# Tuning a nanobody against a Pedobacter DUF3127 protein

The target is a DUF3127 domain-containing protein from Pedobacter.

Target sequence: MAKIELKGYILTVNQPETVGEKNTAKQTIIFKVPGYVDGFGDKKGQDEEWPLDILGDNVSKLNMTRDHQGKKAKCIVYVNGQKFTRKTDNTEGWIINAKLHEIQVFDDKPAQSSAPNNTGSTNSNW

Starting nanobody, numbered sequentially along the chain rather than by an antibody scheme: EVQLVESGGGVVQPGGSLRLSCVASRIDFSSSDMAWYRQTPGNQRDWLATITADGFTFYADSVKGRFTVSRDNAKNTVYLQMNSLRPEDTALYYCRDNFTNYWGQGTLVTVSS

This is the structural model for those sequences.
Amino acid sequence: MAKIELKGYILTVNQPETVGEKNTAKQTIIFKVPGYVDGFGDKKGQDEEWPLDILGDNVSKLNMTRDHQGKKAKCIVYVNGQKFTRKTDNTEGWIINAKLHEIQVFDDKPAQSSAPNNTGSTNSNW
Amino acid sequence: EVQLVESGGGVVQPGGSLRLSCVASRIDFSSSDMAWYRQTPGNQRDWLATITADGFTFYADSVKGRFTVSRDNAKNTVYLQMNSLRPEDTALYYCRDNFTNYWGQGTLVTVSS
Repeated sequence: MAKIELKGYILTVNQPETVGEKNTAKQTIIFKVPGYVDGFGDKKGQDEEWPLDILGDNVSKLNMTRDHQGKKAKCIVYVNGQKFTRKTDNTEGWIINAKLHEIQVFDDKPAQSSAPNNTGSTNSNW
Repeated sequence: EVQLVESGGGVVQPGGSLRLSCVASRIDFSSSDMAWYRQTPGNQRDWLATITADGFTFYADSVKGRFTVSRDNAKNTVYLQMNSLRPEDTALYYCRDNFTNYWGQGTLVTVSS
């Protein structure tokens, strides 16, 4: 299973659901990896949206909610290839799965004179 | 100290449009990703839209297609164009950059008939 690091923004946090006969917990987030502009003003890189799946006990451990949307983050993602058979015509297909293993959210800290915030302190100067 | 001053709020009828402005000072604005949030009483602030330093934009589903974020680096200003406004868009609107933990006073938008 390959391991990658993604840096970007949390775009959508879907509600957790259960899947399969064993009622496995699953939650998908959409993670935005924006492109960039080069020294000539041309847009470069792909402007990507990654569906990242959170499975099993990791759903409660990561505890992703709608309040995380819009925040900058660094993700540790495991990717694997999967072969499947389509039910409609028994043809074969291949897909890449992306599973969110860890996430570090770069949240804002309150100023000394502002209300406390419930999220951990981060420095997001990358 | 970073300063973010929102303006352009007001009262507007459903279906109407409004343009919000946010002037930033004491930051390297052209290198900053900027975002808009809103808050109703008793609720957490909701993220709405982000514009990166490089001009890429993305939106929360609730406002996609109705709201447009833009920036003018010469004026250190980020804008939120709000179209097709609904009563549920009534809120206090804030901007921020991704480096600060500062929340200003915001600008109030009221959508009512």

All structures and binding changes here are a computer model's predictions, not measurements.

## CDR3 and the target's Asp108

What does p.Asn101Glu do in the nanobody's CDR3?

Prediction: The variant is far less likely to bind than the starting design, by the model. Asn101 rests against the target's Asp108 and Lys109, whereas with glutamate no reliable complex emerges. A negative charge beside Asp108 may be repelled, even with a lysine nearby.

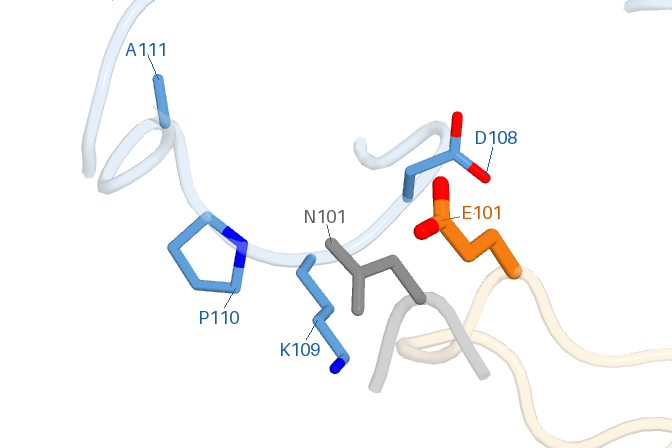
The p.Asn101Glu site near target Asp108 and Lys109, with the old side chain in gray, the new one in orange and target residues in blue. Dashes in these pictures mark polar contacts in a single prediction; only those that persist from model to model count as bonds in the text.

How does p.Arg96Asn, also in CDR3, fare?

Prediction: It is predicted to bind much worse. Arg96 forms a salt bridge with the target's Asp108, which the shorter, neutral asparagine cannot do, and the model finds no convincing placement. Losing that charge pair is a likely cause. The starting design remains the incumbent, the best so far.

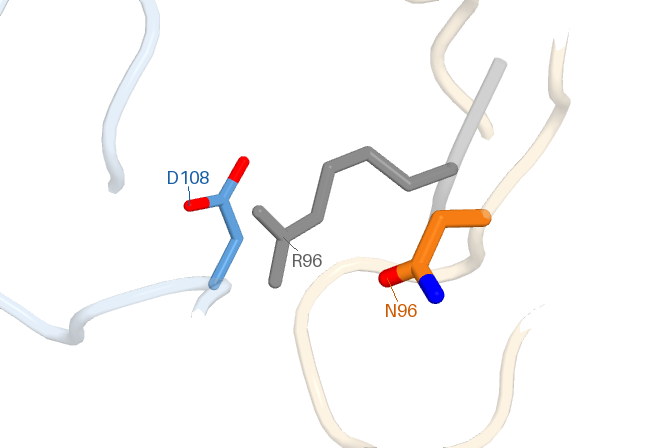
The p.Arg96Asn mutation with target Asp108.

## The central contacts and their surroundings

What happens when p.Asp33Pro in CDR1 joins p.Asn98Gly in CDR3?

Prediction: The pair is computed to be strongly unfavorable. Asp33 lies against the target's Tyr9 and hydrogen-bonds to it, while Asn98 only grazes that residue. The variant has no dependable binding mode. Proline's side chain cannot form the hydrogen bond and glycine can loosen a loop, so either could be responsible.

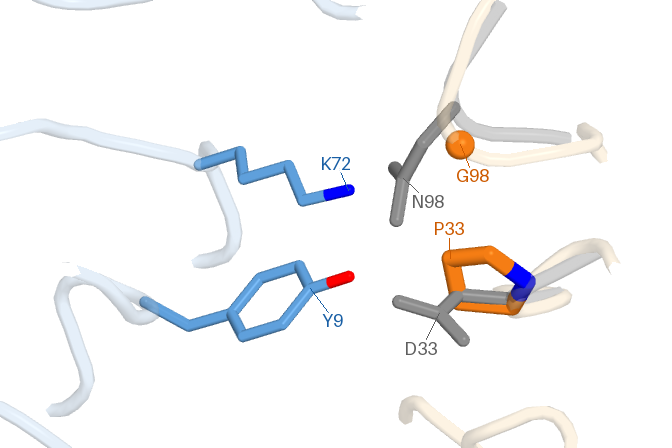
The p.Asp33Pro and p.Asn98Gly variant laid onto the earlier pose, with target Tyr9 and Lys72.

What about p.Asp54Tyr in CDR2?

Prediction: By the model, binding becomes much less likely. Asp54 sits against the target's Tyr36 and Val37 and hydrogen-bonds to the Val37 backbone. With tyrosine, the docking is uncertain. A short carboxylate is well suited to accepting a backbone hydrogen bond, and a bulky ring probably cannot reproduce that geometry.

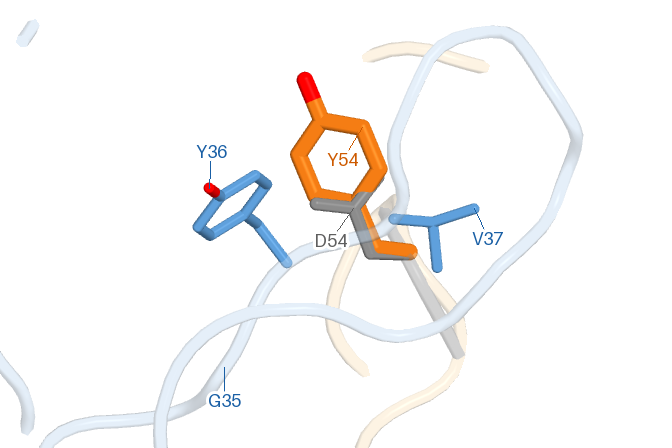
The p.Asp54Tyr variant laid onto the earlier pose, with target Gly35, Tyr36 and Val37.

How do p.Tyr59Phe in CDR2 and p.Tyr102Thr in CDR3 fare together?

Prediction: This variant is predicted to bind better and becomes the incumbent. Binder position 59 only brushes the target's Leu11, with or without its hydroxyl, and position 102 has no consistent target contact as either residue. The nanobody shifts on the target, but the contacts do not explain the gain, and neither mutation can be credited alone.

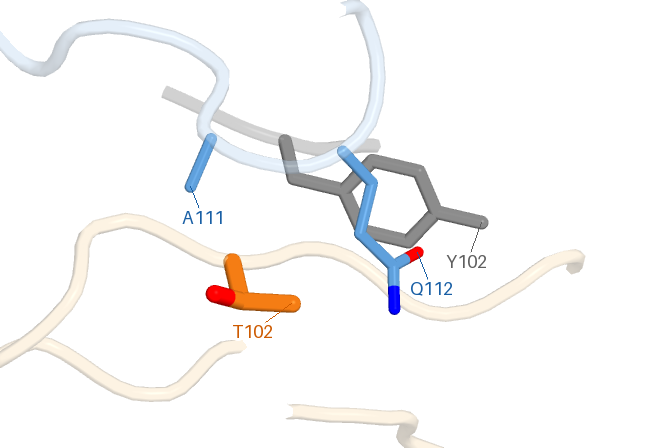
The p.Tyr102Thr mutation with target Ala111 and Gln112.

What follows from p.Arg96Lys in CDR3?

Prediction: The mutation is computed to be favorable. In the incumbent's shifted pose, Arg96 no longer contacts the target consistently. With lysine the pose moves again, and the salt bridge to the target's Asp108 returns. Alongside the asparagine result, this suggests that the site wants a positive charge placed to reach Asp108. The new incumbent carries Phe59, Lys96 and Thr102.

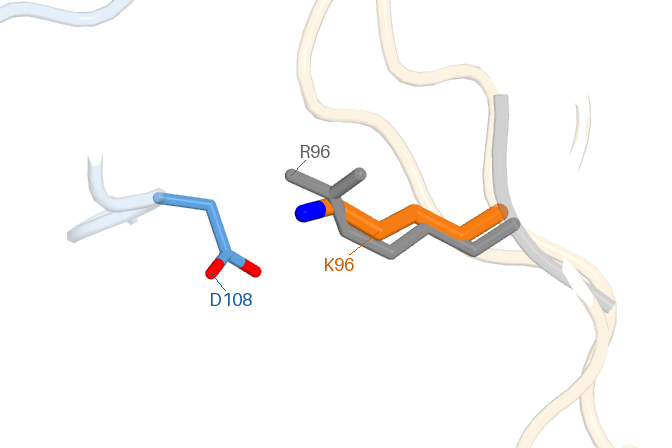
The p.Arg96Lys mutation with target Asp108.

## The aromatic face of CDR2

What is the effect of p.Phe56Asp in CDR2?

Prediction: The variant is predicted to bind far worse. Phe56 nestles against the target's Gly35, Tyr36, Lys43 and Asp47, and with aspartate the model cannot settle on a complex. The change probably costs a broad packing surface, and it may also put like charges together near Asp47.

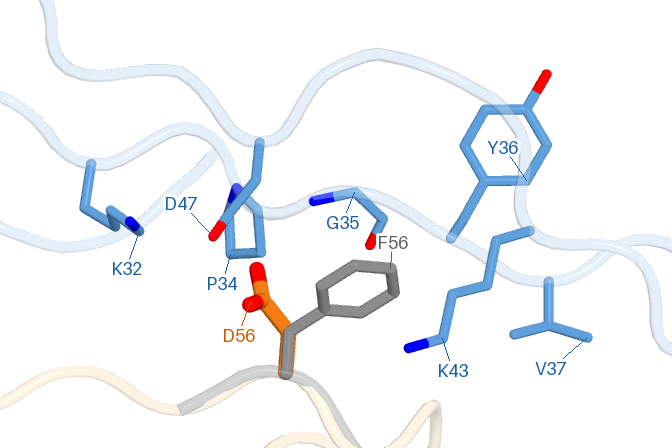
The p.Phe56Asp variant laid onto the earlier pose, with target Gly35, Tyr36, Lys43 and Asp47.

Where does combining p.Phe59Asn in CDR2 with p.Asn101Arg in CDR3 lead?

Prediction: This design is less likely to bind, by the model. Asn59 skims the target's Leu11 just as Phe59 does. Arg101 keeps the contact with the target's Asp108 and adds a hydrogen bond between its own backbone and that of Lys109, but no salt bridge appears. These contacts do not account for the decline, which could come from either mutation.

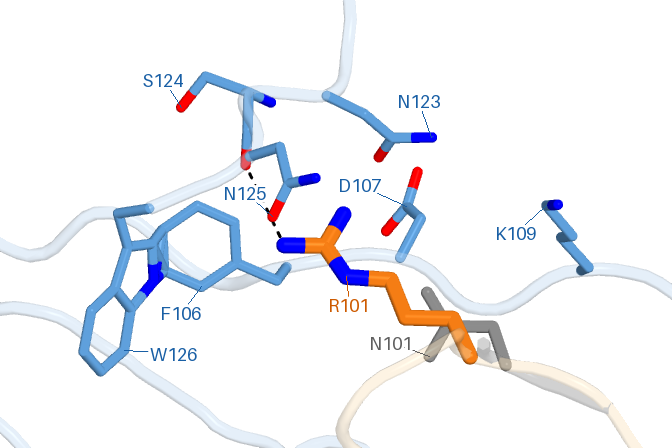
The p.Asn101Arg mutation with nearby target residues, including Asp107, Lys109 and Asn125.

What does p.Phe58Leu do in CDR2?

Prediction: It is computed to be highly unfavorable. Phe58 lies across the target's Tyr9, Leu11 and Lys32, all on strands, while the leucine variant has no trustworthy placement. Leucine is still hydrophobic, so the size and flatness of the ring seem to matter.

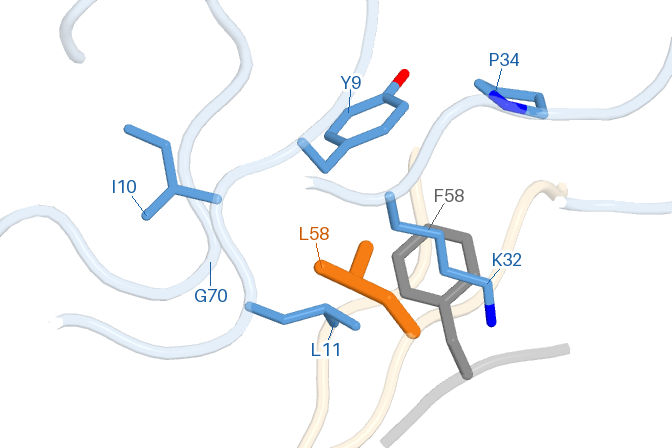
The p.Phe58Leu mutation with target Tyr9, Leu11 and Lys32.

And p.Phe56Lys in CDR2 together with p.Asn101Arg in CDR3?

Prediction: The model makes this pair much less likely to bind. The incumbent has Phe56 in the pocket-like patch around the target's Tyr36 and Asn101 against Asp108, but the variant yields no reliable complex. Arg101 still allowed one in its earlier pairing, which casts suspicion on losing the ring, although Lys56 is not tested alone.

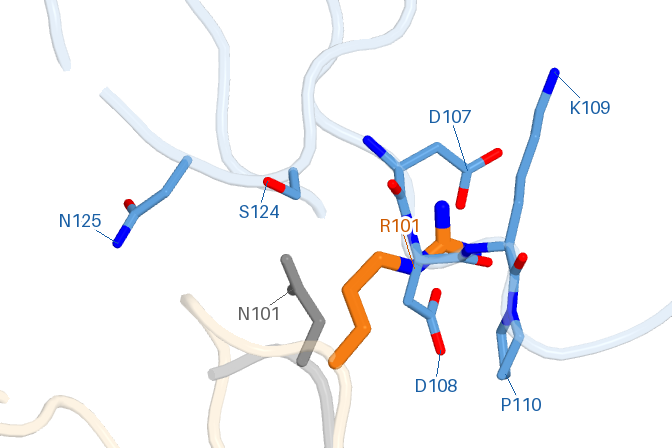
The p.Asn101Arg site laid onto the earlier pose, with target Asp108, Lys109 and Asn125.

## The contacts with Tyr9 and the stretch around Tyr36

How does p.Asp33Leu fare in CDR1?

Prediction: Much worse binding is predicted. Leucine is close to aspartate in shape but cannot take over its hydrogen bond to the target's Tyr9, and the model loses confidence in the docking. With position 33 now changed alone, the polar contact looks important.

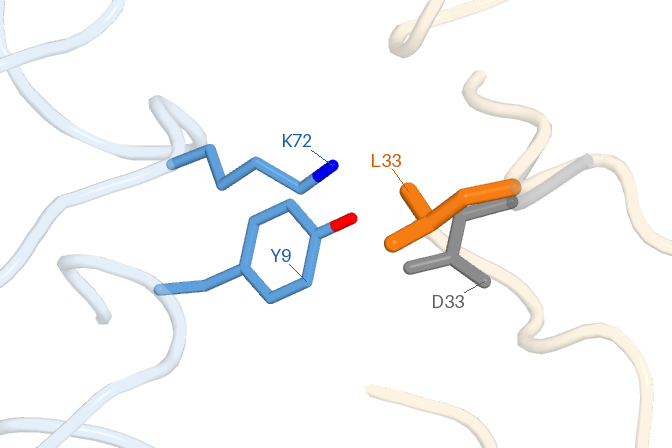
The p.Asp33Leu variant laid onto the earlier pose, with target Tyr9 and Lys72.

What happens with p.Asp54Arg and p.Phe56Leu, both in CDR2?

Prediction: Together they are computed to be very unfavorable. Arginine replaces the group that bonds to the target's Val37 backbone with a long, positive side chain, and leucine removes the ring lying against Gly35 and Tyr36. No credible complex remains. Two neighboring contacts change at once, so their shares of the loss are unknown.

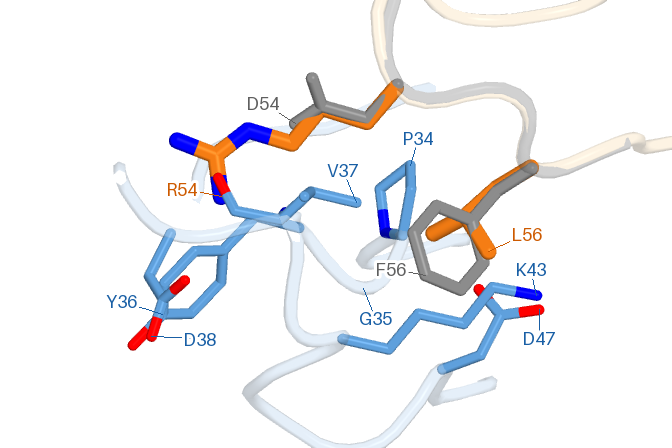
The p.Asp54Arg and p.Phe56Leu variant laid onto the earlier pose, with target Tyr36, Val37, Lys43 and Asp47.

What about p.Asp33Glu in CDR1?

Prediction: This variant is far less likely to bind, by the model. Glutamate keeps the charge and adds only one methylene, yet the well-defined complex, with its hydrogen bond to the target's Tyr9, gives way to an uncertain one. The carboxylate apparently has to sit at aspartate's distance from the backbone.

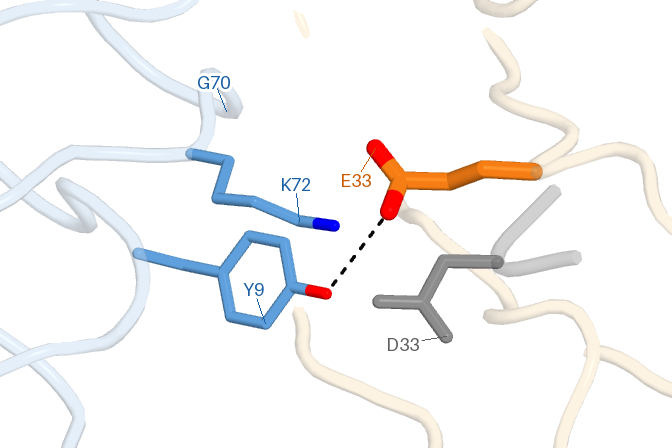
The p.Asp33Glu mutation with target Tyr9, Gly70 and Lys72.

What does p.Asp54Trp bring to CDR2?

Prediction: It is predicted to bind much worse. Tryptophan offers more surface to the target's Tyr36 and Val37, but it cannot accept the backbone hydrogen bond as aspartate does, and no dependable pose is found. As with tyrosine, added bulk seems a poor substitute for that bond.

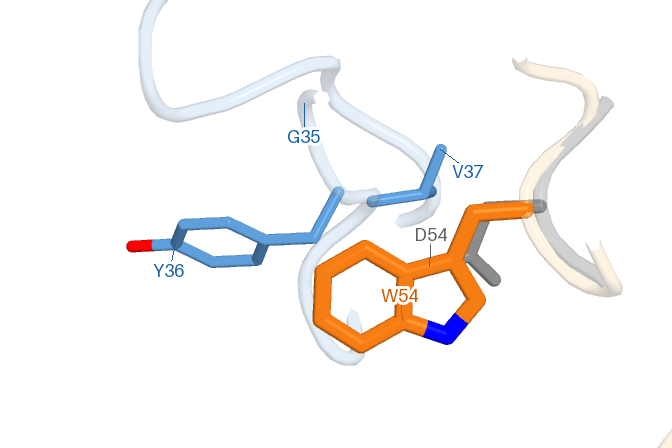
The p.Asp54Trp variant laid onto the earlier pose, with target Gly35, Tyr36 and Val37.

How do p.Phe56Glu and p.Phe58Asp behave as a pair in CDR2?

Prediction: The computed effect is strongly unfavorable. The two rings cover target surface from Tyr9 and Leu11 across to Tyr36 and Asp47, and with acids in their place the model cannot position the nanobody reliably. Any attraction to the target's Lys32 or Lys43 presumably falls short of the lost packing.

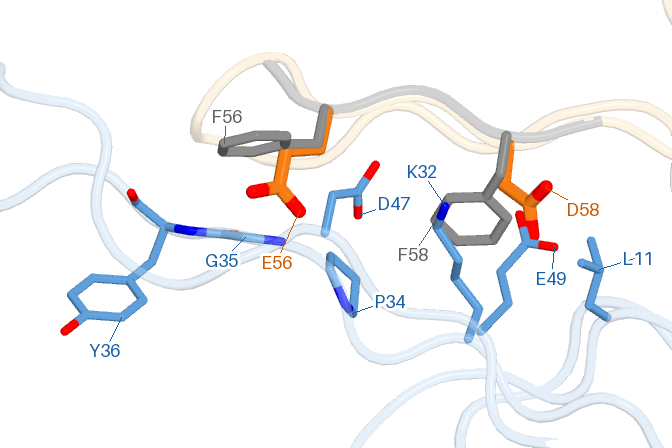
The p.Phe56Glu and p.Phe58Asp variant laid onto the earlier pose, with target Leu11, Lys32, Tyr36 and Asp47.

What comes of p.Asp33Tyr in CDR1?

Prediction: Binding is much less likely, by the model. Tyrosine could in principle stack on the target's Tyr9 or hydrogen-bond to it, but no convincing complex forms. Its hydroxyl lies much farther out than Asp33's carboxylate, consistent with a site that needs a short polar group.

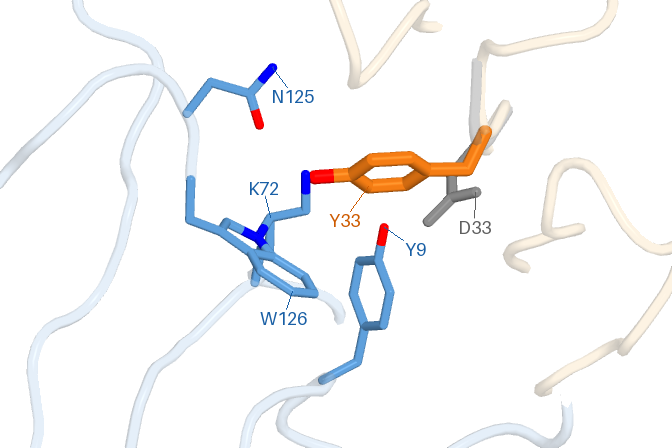
The p.Asp33Tyr variant laid onto the earlier pose, with target Tyr9, Lys72 and Asn125.

## CDR3 beside Tyr9 and Lys72

What results from p.Asn98Leu with p.Phe99Asp in CDR3?

Prediction: The variant is predicted to bind far worse. Asn98 only grazes the target's Tyr9, Lys72 and Asn125, whereas Leu98 presses against Tyr9 and Lys72. Phe99's backbone hydrogen bond to the target's Asn125 is lost, and Asp99 forms a salt bridge with Lys72. The pose shifts, and binder Asn101 picks up a contact with the target's Asp107.

The new contacts look attractive and do not explain so large a drop. Losing the Phe99 ring or its backbone bond may contribute, but neither mutation is isolated.

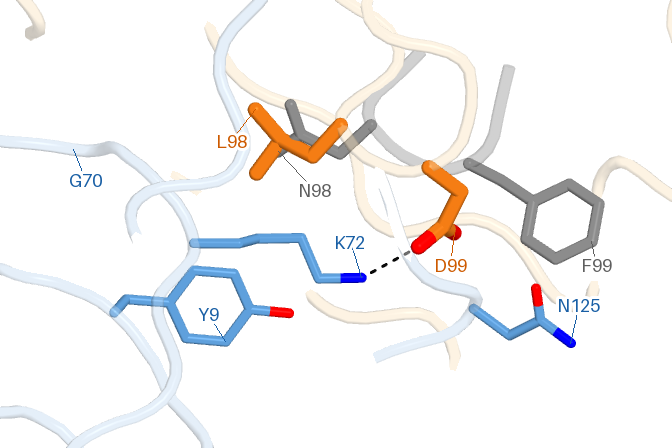
The p.Asn98Leu and p.Phe99Asp mutations with target Tyr9, Lys72 and Asn125.

What does p.Phe58Ile do in CDR2?

Prediction: It is computed to be very unfavorable. The phenylalanine's contacts with the target's Tyr9, Leu11 and Lys32 give way to an unresolved binding mode. Isoleucine, like leucine, probably cannot span those three residues as the ring does.

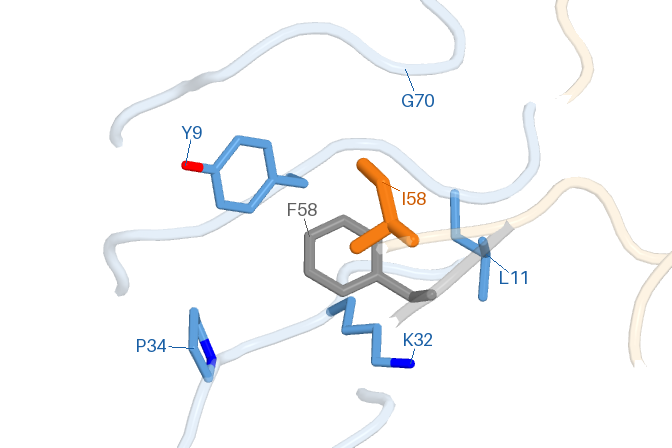
The p.Phe58Ile mutation with target Tyr9, Leu11 and Lys32.

How does p.Asn98Met fare in CDR3?

Prediction: The variant is more likely to bind, by the model, and takes over as the incumbent. Asparagine's glancing contacts with the target's Tyr9, Lys72 and Asn125 become firm packing of methionine on Tyr9. A flexible, nonpolar side chain plausibly suits that ring. Leu98 also reached Tyr9, but its accompanying Asp99 prevents a direct comparison.

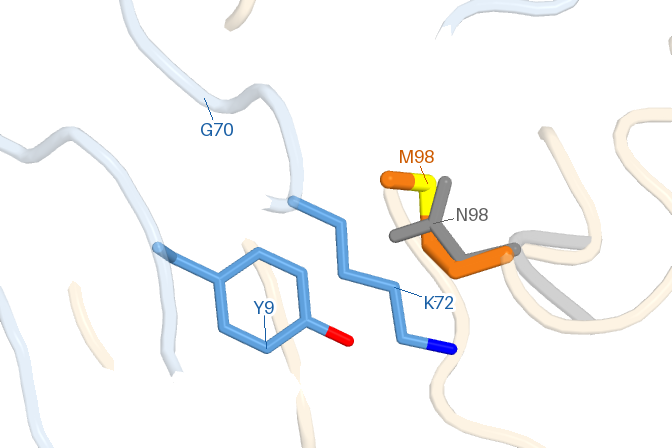
The p.Asn98Met mutation with target Tyr9, Gly70 and Lys72.

## The whole interface

The best design overall carries p.Tyr59Phe, p.Arg96Lys, p.Asn98Met and p.Tyr102Thr. It is predicted to bind far better than the starting nanobody, with a confidently modelled interface.

Final sequence: EVQLVESGGGVVQPGGSLRLSCVASRIDFSSSDMAWYRQTPGNQRDWLATITADGFTFFADSVKGRFTVSRDNAKNTVYLQMNSLRPEDTALYYCKDMFTNTWGQGTLVTVSS

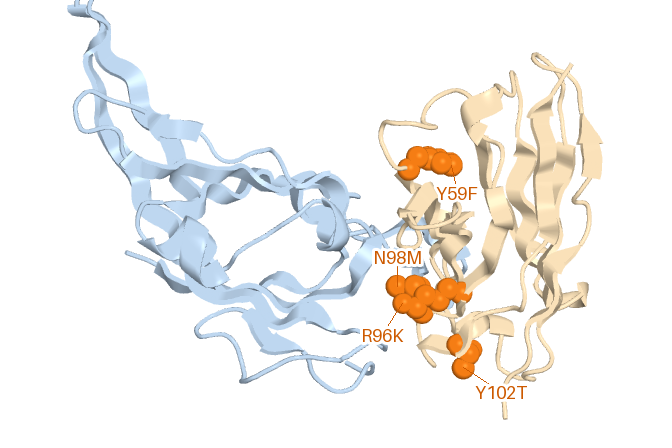
The final complex, with the target in pale blue, the nanobody in pale orange and side chains that differ from the start as orange spheres.

The predictions favor keeping two short acids and two aromatic rings on the binder. Asp33 hydrogen-bonds to the target's Tyr9, and Asp54 to the Val37 backbone. Phe56 covers the target's Gly35, Tyr36, Lys43 and Asp47, while Phe58 spans Tyr9, Leu11 and Lys32. Binder Trp47, against the target's Leu11, Gln69 and Gly70, and Thr52, against Pro34, extend this surface, though neither is varied here.

In CDR3, the model favors lysine at 96 to pair with the target's Asp108 and methionine at 98 to pack on Tyr9. The binder's neutral Asn101 also rests on Asp108, and framework Trp103 hydrogen-bonds to it. Phe59 and Thr102 are favored as a pair, for reasons the contacts leave open.

The predictions argue against a longer or nonpolar side chain at binder position 33, bulky rings at 54, replacing the rings at 56 and 58 with charged or aliphatic groups, dropping the positive charge at 96, and adding an acid at 101. In the model, this target rewards a binder that preserves its closely fitted CDR1 and CDR2 contacts and refines the positions around them.